Fitting a minibinder to an F420-dependent protein

The surface in question belongs to an F420-dependent protein from Actinomycetes. It centres on a helical stretch of leucine, glycine and alanine mixed with polar and basic residues, while nearby strands and loops add prolines, a tryptophan and more charged side chains. A 64-residue minibinder covers this patch with its first and third helices. All structures and binding outcomes here are computed predictions, and none comes from an assay.

The target sequence is: MPELAEAEARRRFTAARVARLATVGPKGRPHQVPVVFAAHTAAGADRLVTAVDHKPKTTTRLKRLGNIAAHPPVCLLADAYDENWDHLWWVRADGEARILWPDAADPAVRQAYESAVGLLRAKYPQYRDRPPAGPVITVTVRRWTGWEARAPVRGD

The starting binder is: SNVLTENQKEFLAWMKRQADKLKDEDKKAKAQELLAQQIEIAYQPIGLASEEFFKKLEEFDKTI

Backbone model:
Amino acid sequence: MPELAEAEARRRFTAARVARLATVGPKGRPHQVPVVFAAHTAAGADRLVTAVDHKPKTTTRLKRLGNIAAHPPVCLLADAYDENWDHLWWVRADGEARILWPDAADPAVRQAYESAVGLLRAKYPQYRDRPPAGPVITVTVRRWTGWEARAPVRGD
Amino acid sequence: SNVLTENQKEFLAWMKRQADKLKDEDKKAKAQELLAQQIEIAYQPIGLASEEFFKKLEEFDKTI
């Protein structure tokens, strides 16, 4: 089972369009949702940002914020499925989450929020038309891990 | 008697700002009442990690 190098796991994760965000709820209950996200580096640390949509119809949007407020450690997974199972892979980011509030009094926090929104708008056309208006989750990535089913034959 | 983390205080403060800015007076009063109950729960030993807090959080979200 070839483990991907950390730099390759980071590269593949960063290129992915969707990941699954795992948070921990009451009594250790797992919670997962699909997210879109953007990667950046700040203060020497790898980071991922994802917006919490401000849609009144979803009843679960604040659950991940509550989970993070109570228990900051989180995990994100991205993967590729292919009918040729020699091409399967997954990559995982393990880290700690914080929340950037769009209406924070501190100007530095508002600037970090607007910067995160800018990264998401650069990556996703849908956010260019309707920017995120709710909180942003920022994850400081502590470890990149990955796996692929079959290593390429040497001779690239 | 639970000591709130800074992240937890910021979350409760953000919830207050969402409730306070509502223009519908009935929804505003309901959201403010739910938040007051959530703050009391937050100071209990399990605090924001409790199922009781999350049940009220779901109802708060439907109101704002």

Each design mutates the current lead, meaning the best binder so far, which at first is the starting sequence.

Phe54, in the binder's third helix, rests against the target's Pro26, Lys63, Gly66 and Asn67. Is F54S positive, negative or null for predicted affinity? Null, most likely, so the starting binder stays. Serine reaches only Pro26, and binder Phe11 loses touch with target Ala69. The contacts do not explain why these losses cost so little.

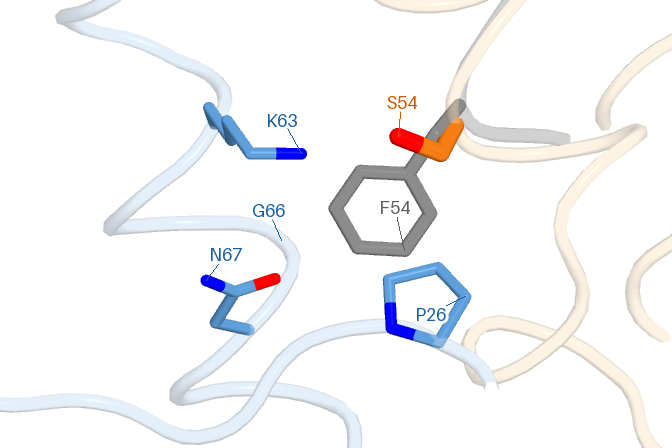
F54S beside target Pro26, Lys63, Gly66 and Asn67, with the old side chain in gray, the new one in orange and target residues in blue. Only one of the repeated predictions is pictured each time, with dashes for its possible hydrogen bonds; the text goes by what most predictions agree on, which may be fewer bonds.

Ala36, in the binder's second helix, has no steady target contact, while Asp61, in the third, touches target Arg61 and Leu62 and forms a salt bridge with the arginine. Should a design with A36E and D61E bind worse than the current lead? No, it is predicted to bind better, and both mutations carry forward.

Glu36 also makes no steady contact. Binder Glu61 gives up the salt bridge, lies against target Thr59 and Leu62, and hydrogen bonds to the Leu62 backbone. Glutamate's extra methylene plausibly brings the carboxylate within reach of that backbone. It also suits a helix better than aspartate does, but neither mutation is tested alone, so the credit belongs to the pair.

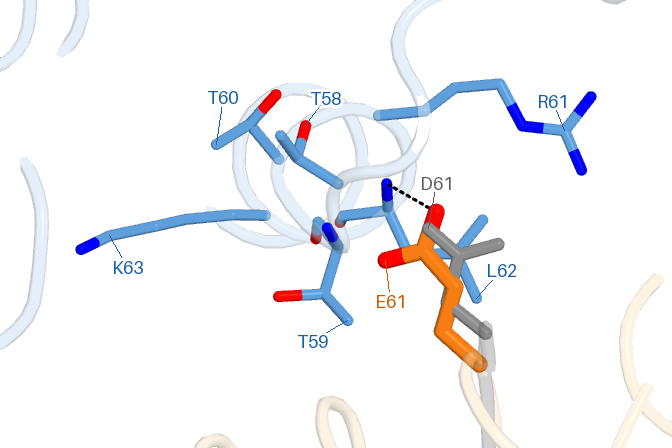
D61E beside the target stretch from Thr58 to Lys63.

In the binder's first helix, Asn7 grazes target Ala69, Ala97 and Arg98, and Arg17 forms a salt bridge with target Asp103. What is the call on N7W with R17G: keep, cut or indifferent? Cut, since predicted binding is far worse. The binder can no longer be placed with confidence, so there are no new contacts to read. Tryptophan may be too bulky here, or the flexible glycine may loosen the helix, and this design cannot separate the two.

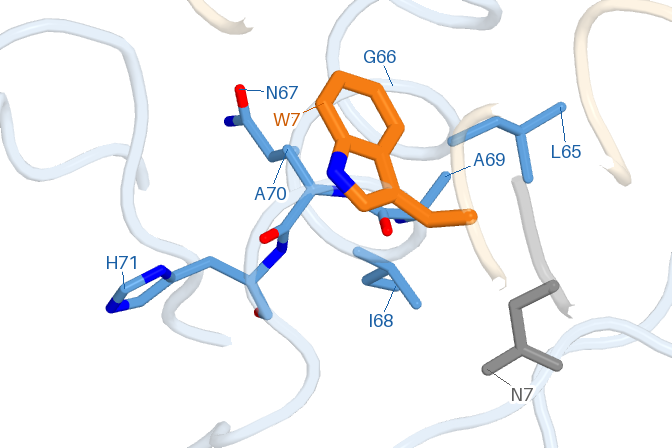
N7W laid onto the earlier design's pose, beside the target stretch from Leu65 to His71.

Met15, also in the binder's first helix, has no lasting contact with the target. Does the M15L design hold on as well as before? Yes, and even better in the prediction, so it becomes the current lead. Leu15 only brushes target Leu62, but its neighbour in the binder, Trp14, now reaches target Leu65. The benefit may therefore be indirect, with a compact side chain, less flexible than methionine, helping to seat the helix and its tryptophan.

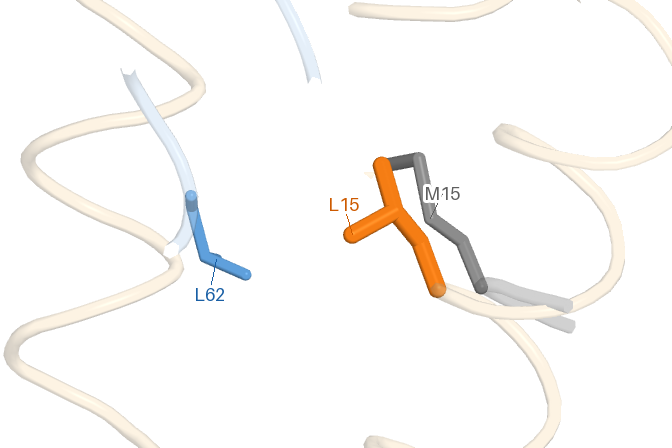
M15L beside target Leu62.

Binder Asn7 now lightly touches target Arg98, and binder Arg17 still pairs with target Asp103. Do N7Q and R17K together make a weaker or stronger partner? Apparently neither, by the prediction, and the current lead stands. Gln7 hydrogen bonds to the backbone of target Ile99, binder Leu15 settles against target Leu62, and Lys17 finds no steady partner. The gains might offset the lost salt bridge, or none of these contacts may matter much.

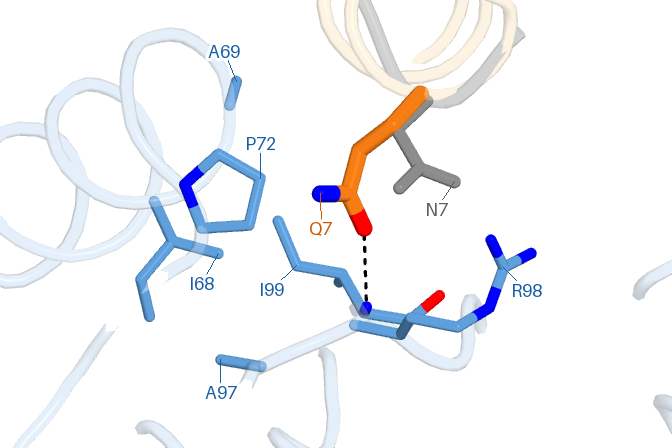
N7Q among target Ile68, Ala69, Pro72, Ala97, Arg98 and Ile99.

Binder Phe54 still spans target Pro26, Lys63, Gly66 and Asn67. Would F54E rate as positive, negative or null for computed affinity? Negative, most likely, and by a wide margin, so phenylalanine stays. Glu54 keeps Pro26 and forms a salt bridge with Lys63, but loses Gly66 and Asn67. Elsewhere, binder Leu48 meets target Ala70 and binder Glu61 hydrogen bonds to the backbone of target Arg61.

Since serine is tolerated in the starting binder, losing the ring is probably not the whole story. A charge in this partly nonpolar spot may cost more in shed water than the salt bridge repays.

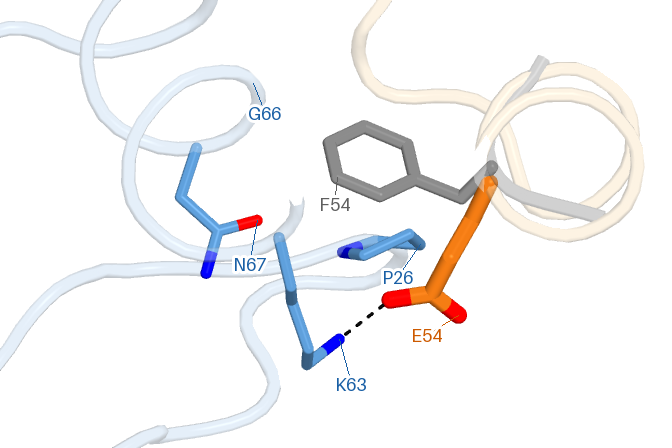
F54E beside target Pro26, Lys63, Gly66 and Asn67.

N7Q on its own replaces the binder asparagine that skims target Arg98. Should this design bind worse than the current lead? No, it is expected to bind about the same, and it is not adopted. Gln7 leans on Arg98 and again hydrogen bonds to the backbone of target Ile99, perhaps merely replacing a bond to water. With N7Q neutral both with and without R17K, the salt bridge from binder Arg17 looks dispensable.

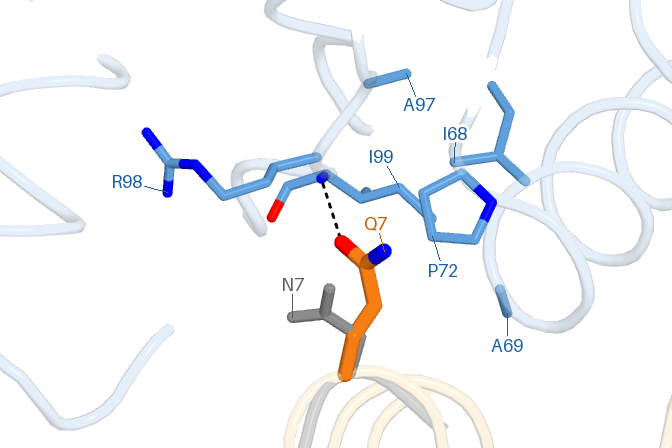
N7Q with target Ile68, Ala69, Pro72, Ala97, Arg98 and Ile99.

Glu58, in the binder's third helix, lies against target Thr59. Is E58D one to keep, one to cut, or a matter of indifference? Indifference, as predicted binding is flat, and the current lead is unchanged. The shorter aspartate makes no steady contact, which suggests that touching Thr59 from here is worth little.

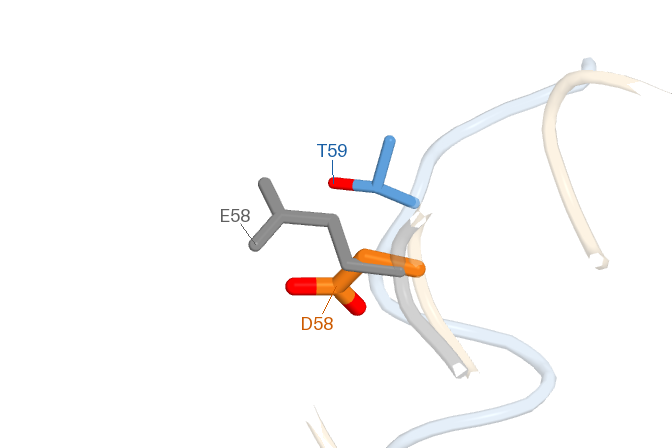
E58D beside target Thr59.

E58N shortens the same binder glutamate next to target Thr59 and also removes its charge. Does this design still hold the target as well? Yes, just as well in the model, though that is not enough to replace the current lead. Asn58 makes only glancing contact with Thr59, so neither length nor charge seems important here.

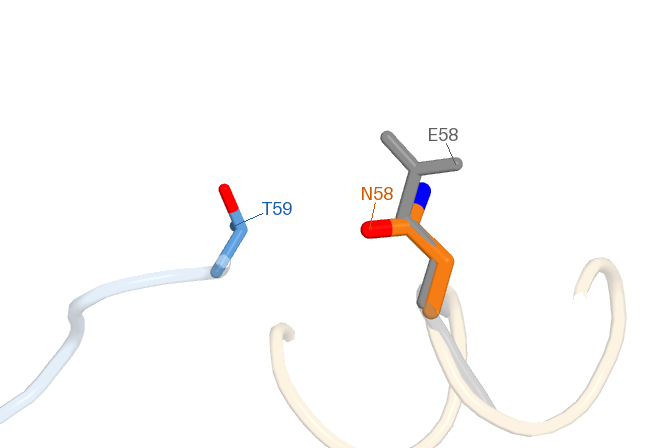
E58N beside target Thr59.

Binder Glu61 nestles against target Thr58, Thr59 and Leu62 and hydrogen bonds to the Leu62 backbone. Does E61F make a weaker or stronger partner? Much weaker, it appears from the prediction, and it is dropped. Phe61 touches only Leu62, and its ring cannot accept that hydrogen bond.

The changes spread, as binder Gln8, Trp14 and Phe54 lose target Ala69, Leu62 and Lys63, respectively. Binder Asn7 gains a hydrogen bond to target Arg98 and binder Leu48 meets target Ala70, evidently without making up the loss. The glutamate probably helps hold the whole binder in register.

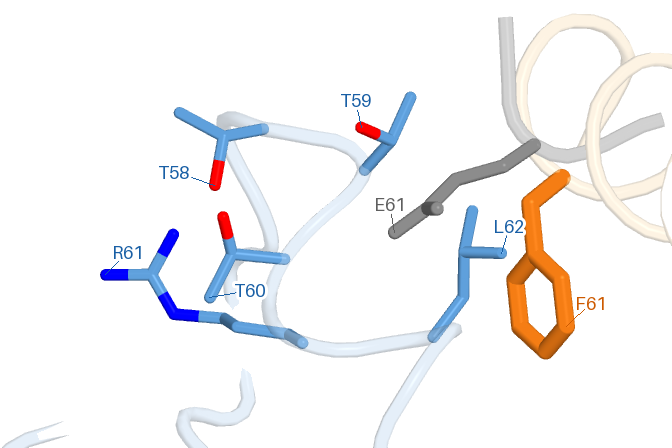
E61F beside the target stretch from Thr58 to Leu62.

Phe11, in the binder's first helix, sits among target Leu65, Gly66, Ala69 and Trp101. Is F11A positive, negative or null for modelled affinity? Strongly negative, most likely, so Phe11 remains. No reliable bound arrangement emerges. Glycine and alanine leave a shallow place on a helix that a ring can cover, and a lone methyl group presumably leaves this one unfilled.

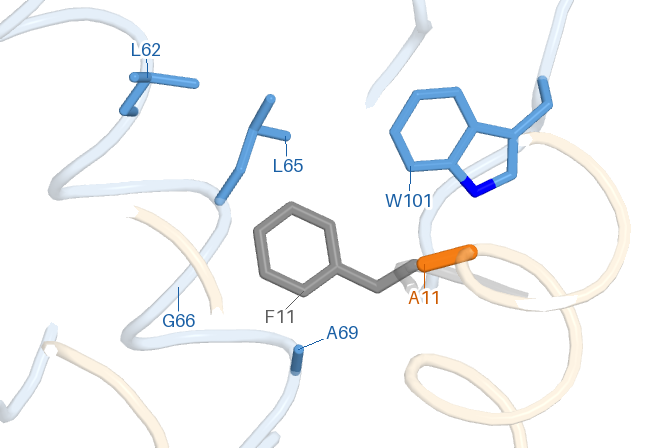
F11A among target Leu62, Leu65, Gly66, Ala69 and Trp101.

F54Y adds a hydroxyl to the binder ring that covers target Pro26, Lys63, Gly66 and Asn67. Should it bind worse than the current lead? Yes, far worse by the prediction, and it is set aside. Tyr54 keeps Pro26 and Lys63 but loses Gly66 and Asn67. Taken with glutamate and serine, this suggests that the site objects to a polar group on a long side chain, while a small one can stay out of the way, although serine is tested only in the starting binder.

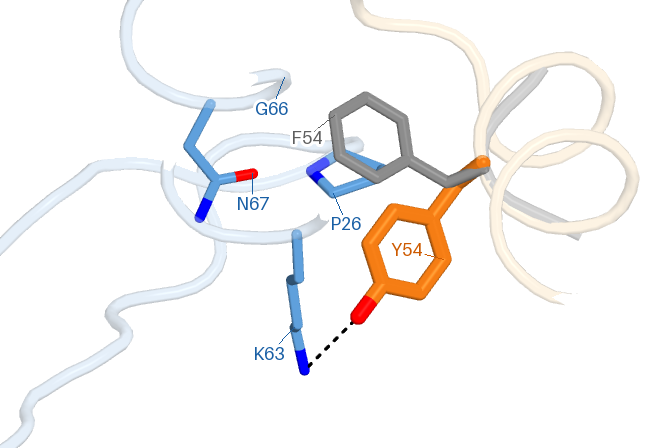
F54Y beside target Pro26, Lys63, Gly66 and Asn67.

Binder Leu15 makes only faint contact with target Leu62. What is the verdict on L15Y: keep, cut or indifferent? Cut, because computed binding worsens sharply. The model finds no convincing placement for this binder. A position that accepts methionine and prefers leucine may lack room for a rigid ring with a polar tip, possibly within the binder's own fold.

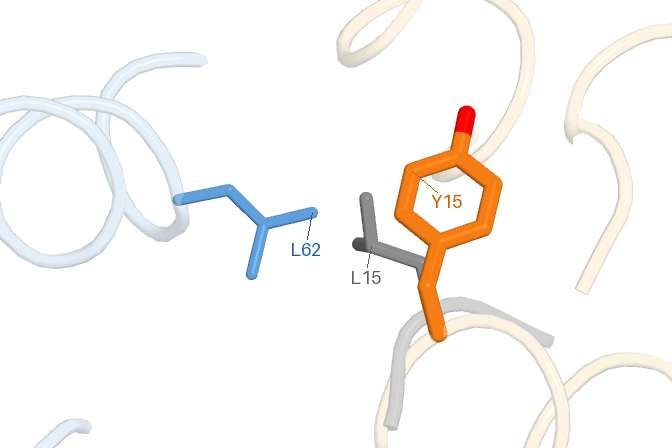
L15Y beside target Leu62.

Glu10, in the binder's first helix, lies along target Trp101. Does the E10Q design hold on as well as before? Yes, it is predicted to hold just as well, and the current lead stays. Gln10 keeps the tryptophan contact, and binder Glu61 adds a hydrogen bond to the backbone of target Arg61. The contact with Trp101 probably relies more on the side chain's carbon stem than on its charge.

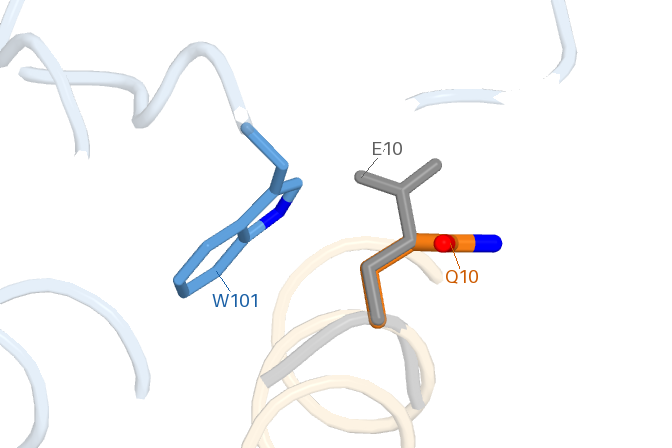
E10Q beside target Trp101.

Ser50, in the loop before the binder's third helix, just reaches target Pro26. Is the S50V design a weaker or stronger partner? Far weaker, the prediction suggests, so serine is retained. There is no trustworthy model of the complex, and so faint an original contact does not explain the drop. One possibility is that serine caps the start of the helix or permits a turn that the branched, nonpolar valine cannot.

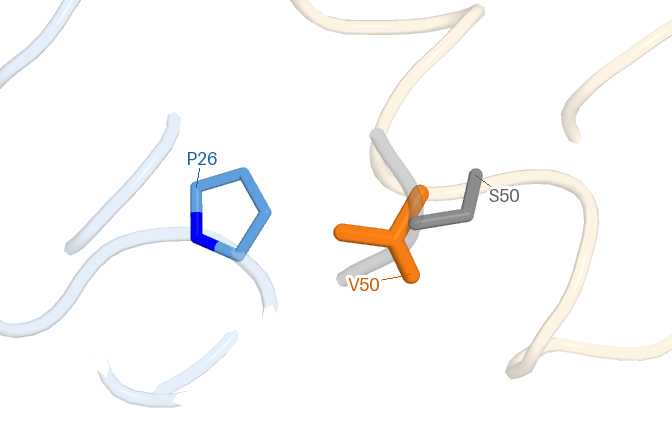
S50V beside target Pro26.

In the binder's first helix, Gln8 touches target Ala69 and hydrogen bonds to its backbone, while Glu10 rests on target Trp101. Are Q8I and E10K together positive, negative or null for predicted affinity? Null, most likely, and neither carries forward. Ile8 loses the hydrogen bond and only grazes Ala69, while Lys10 stays on Trp101.

Binder Asn7 and Leu48 pick up target Ala69 and Ala70, respectively, and binder Glu61 hydrogen bonds to the backbone of target Arg61. Both mutated positions look tolerant, though opposing effects could be cancelling.

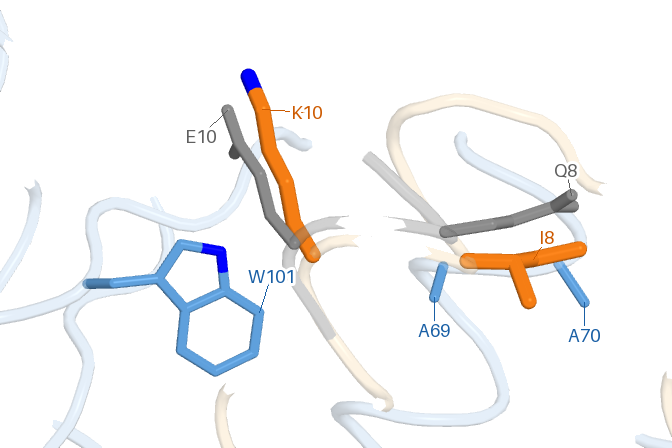
Q8I and E10K beside target Ala69, Ala70 and Trp101.

The best design overall carries M15L, A36E and D61E. It is predicted to bind far better than the starting binder, with a confidently modelled interface.

Its sequence is: SNVLTENQKEFLAWLKRQADKLKDEDKKAKAQELLEQQIEIAYQPIGLASEEFFKKLEEFEKTI

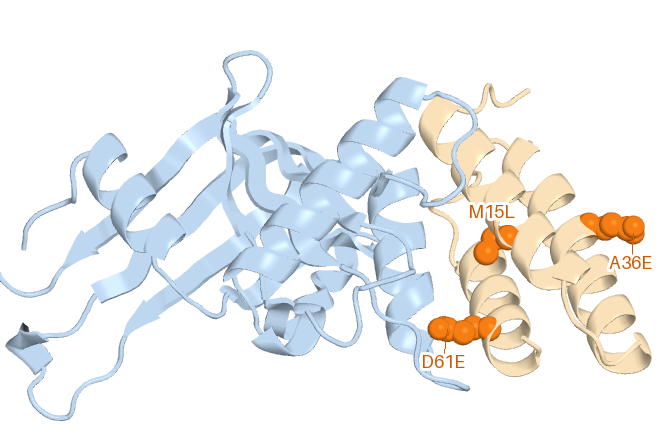
The whole final complex, with the target in pale blue, the binder in pale orange and the side chains changed by M15L, A36E and D61E as orange spheres.

The predictions favor a binder with a nonpolar centre and a well-placed polar anchor. From the first helix, Phe11 covers target Leu65, Gly66, Ala69 and Trp101. From the third, Phe54 spans target Pro26 and the nearby helix, and Glu61, gained together with Glu36, reaches the backbone of target Leu62. Leucine at binder position 15 and serine at 50 appear to support this arrangement while hardly touching the target. Binder Trp14, Leu57 and Phe60 gather around target Leu62, and binder Glu51 pairs with target Lys27 and Arg29, though none of those four binder residues is tested by mutation.

Binder positions 7, 8, 10, 17 and 58 accept some substitutions with little predicted effect, and an added hydrogen bond or salt bridge is no guarantee of improvement. The predictions argue against shrinking Phe11 to alanine, putting glutamate or tyrosine at 54, trading Glu61 for phenylalanine, placing tyrosine at 15 or valine at 50, and combining tryptophan at 7 with glycine at 17.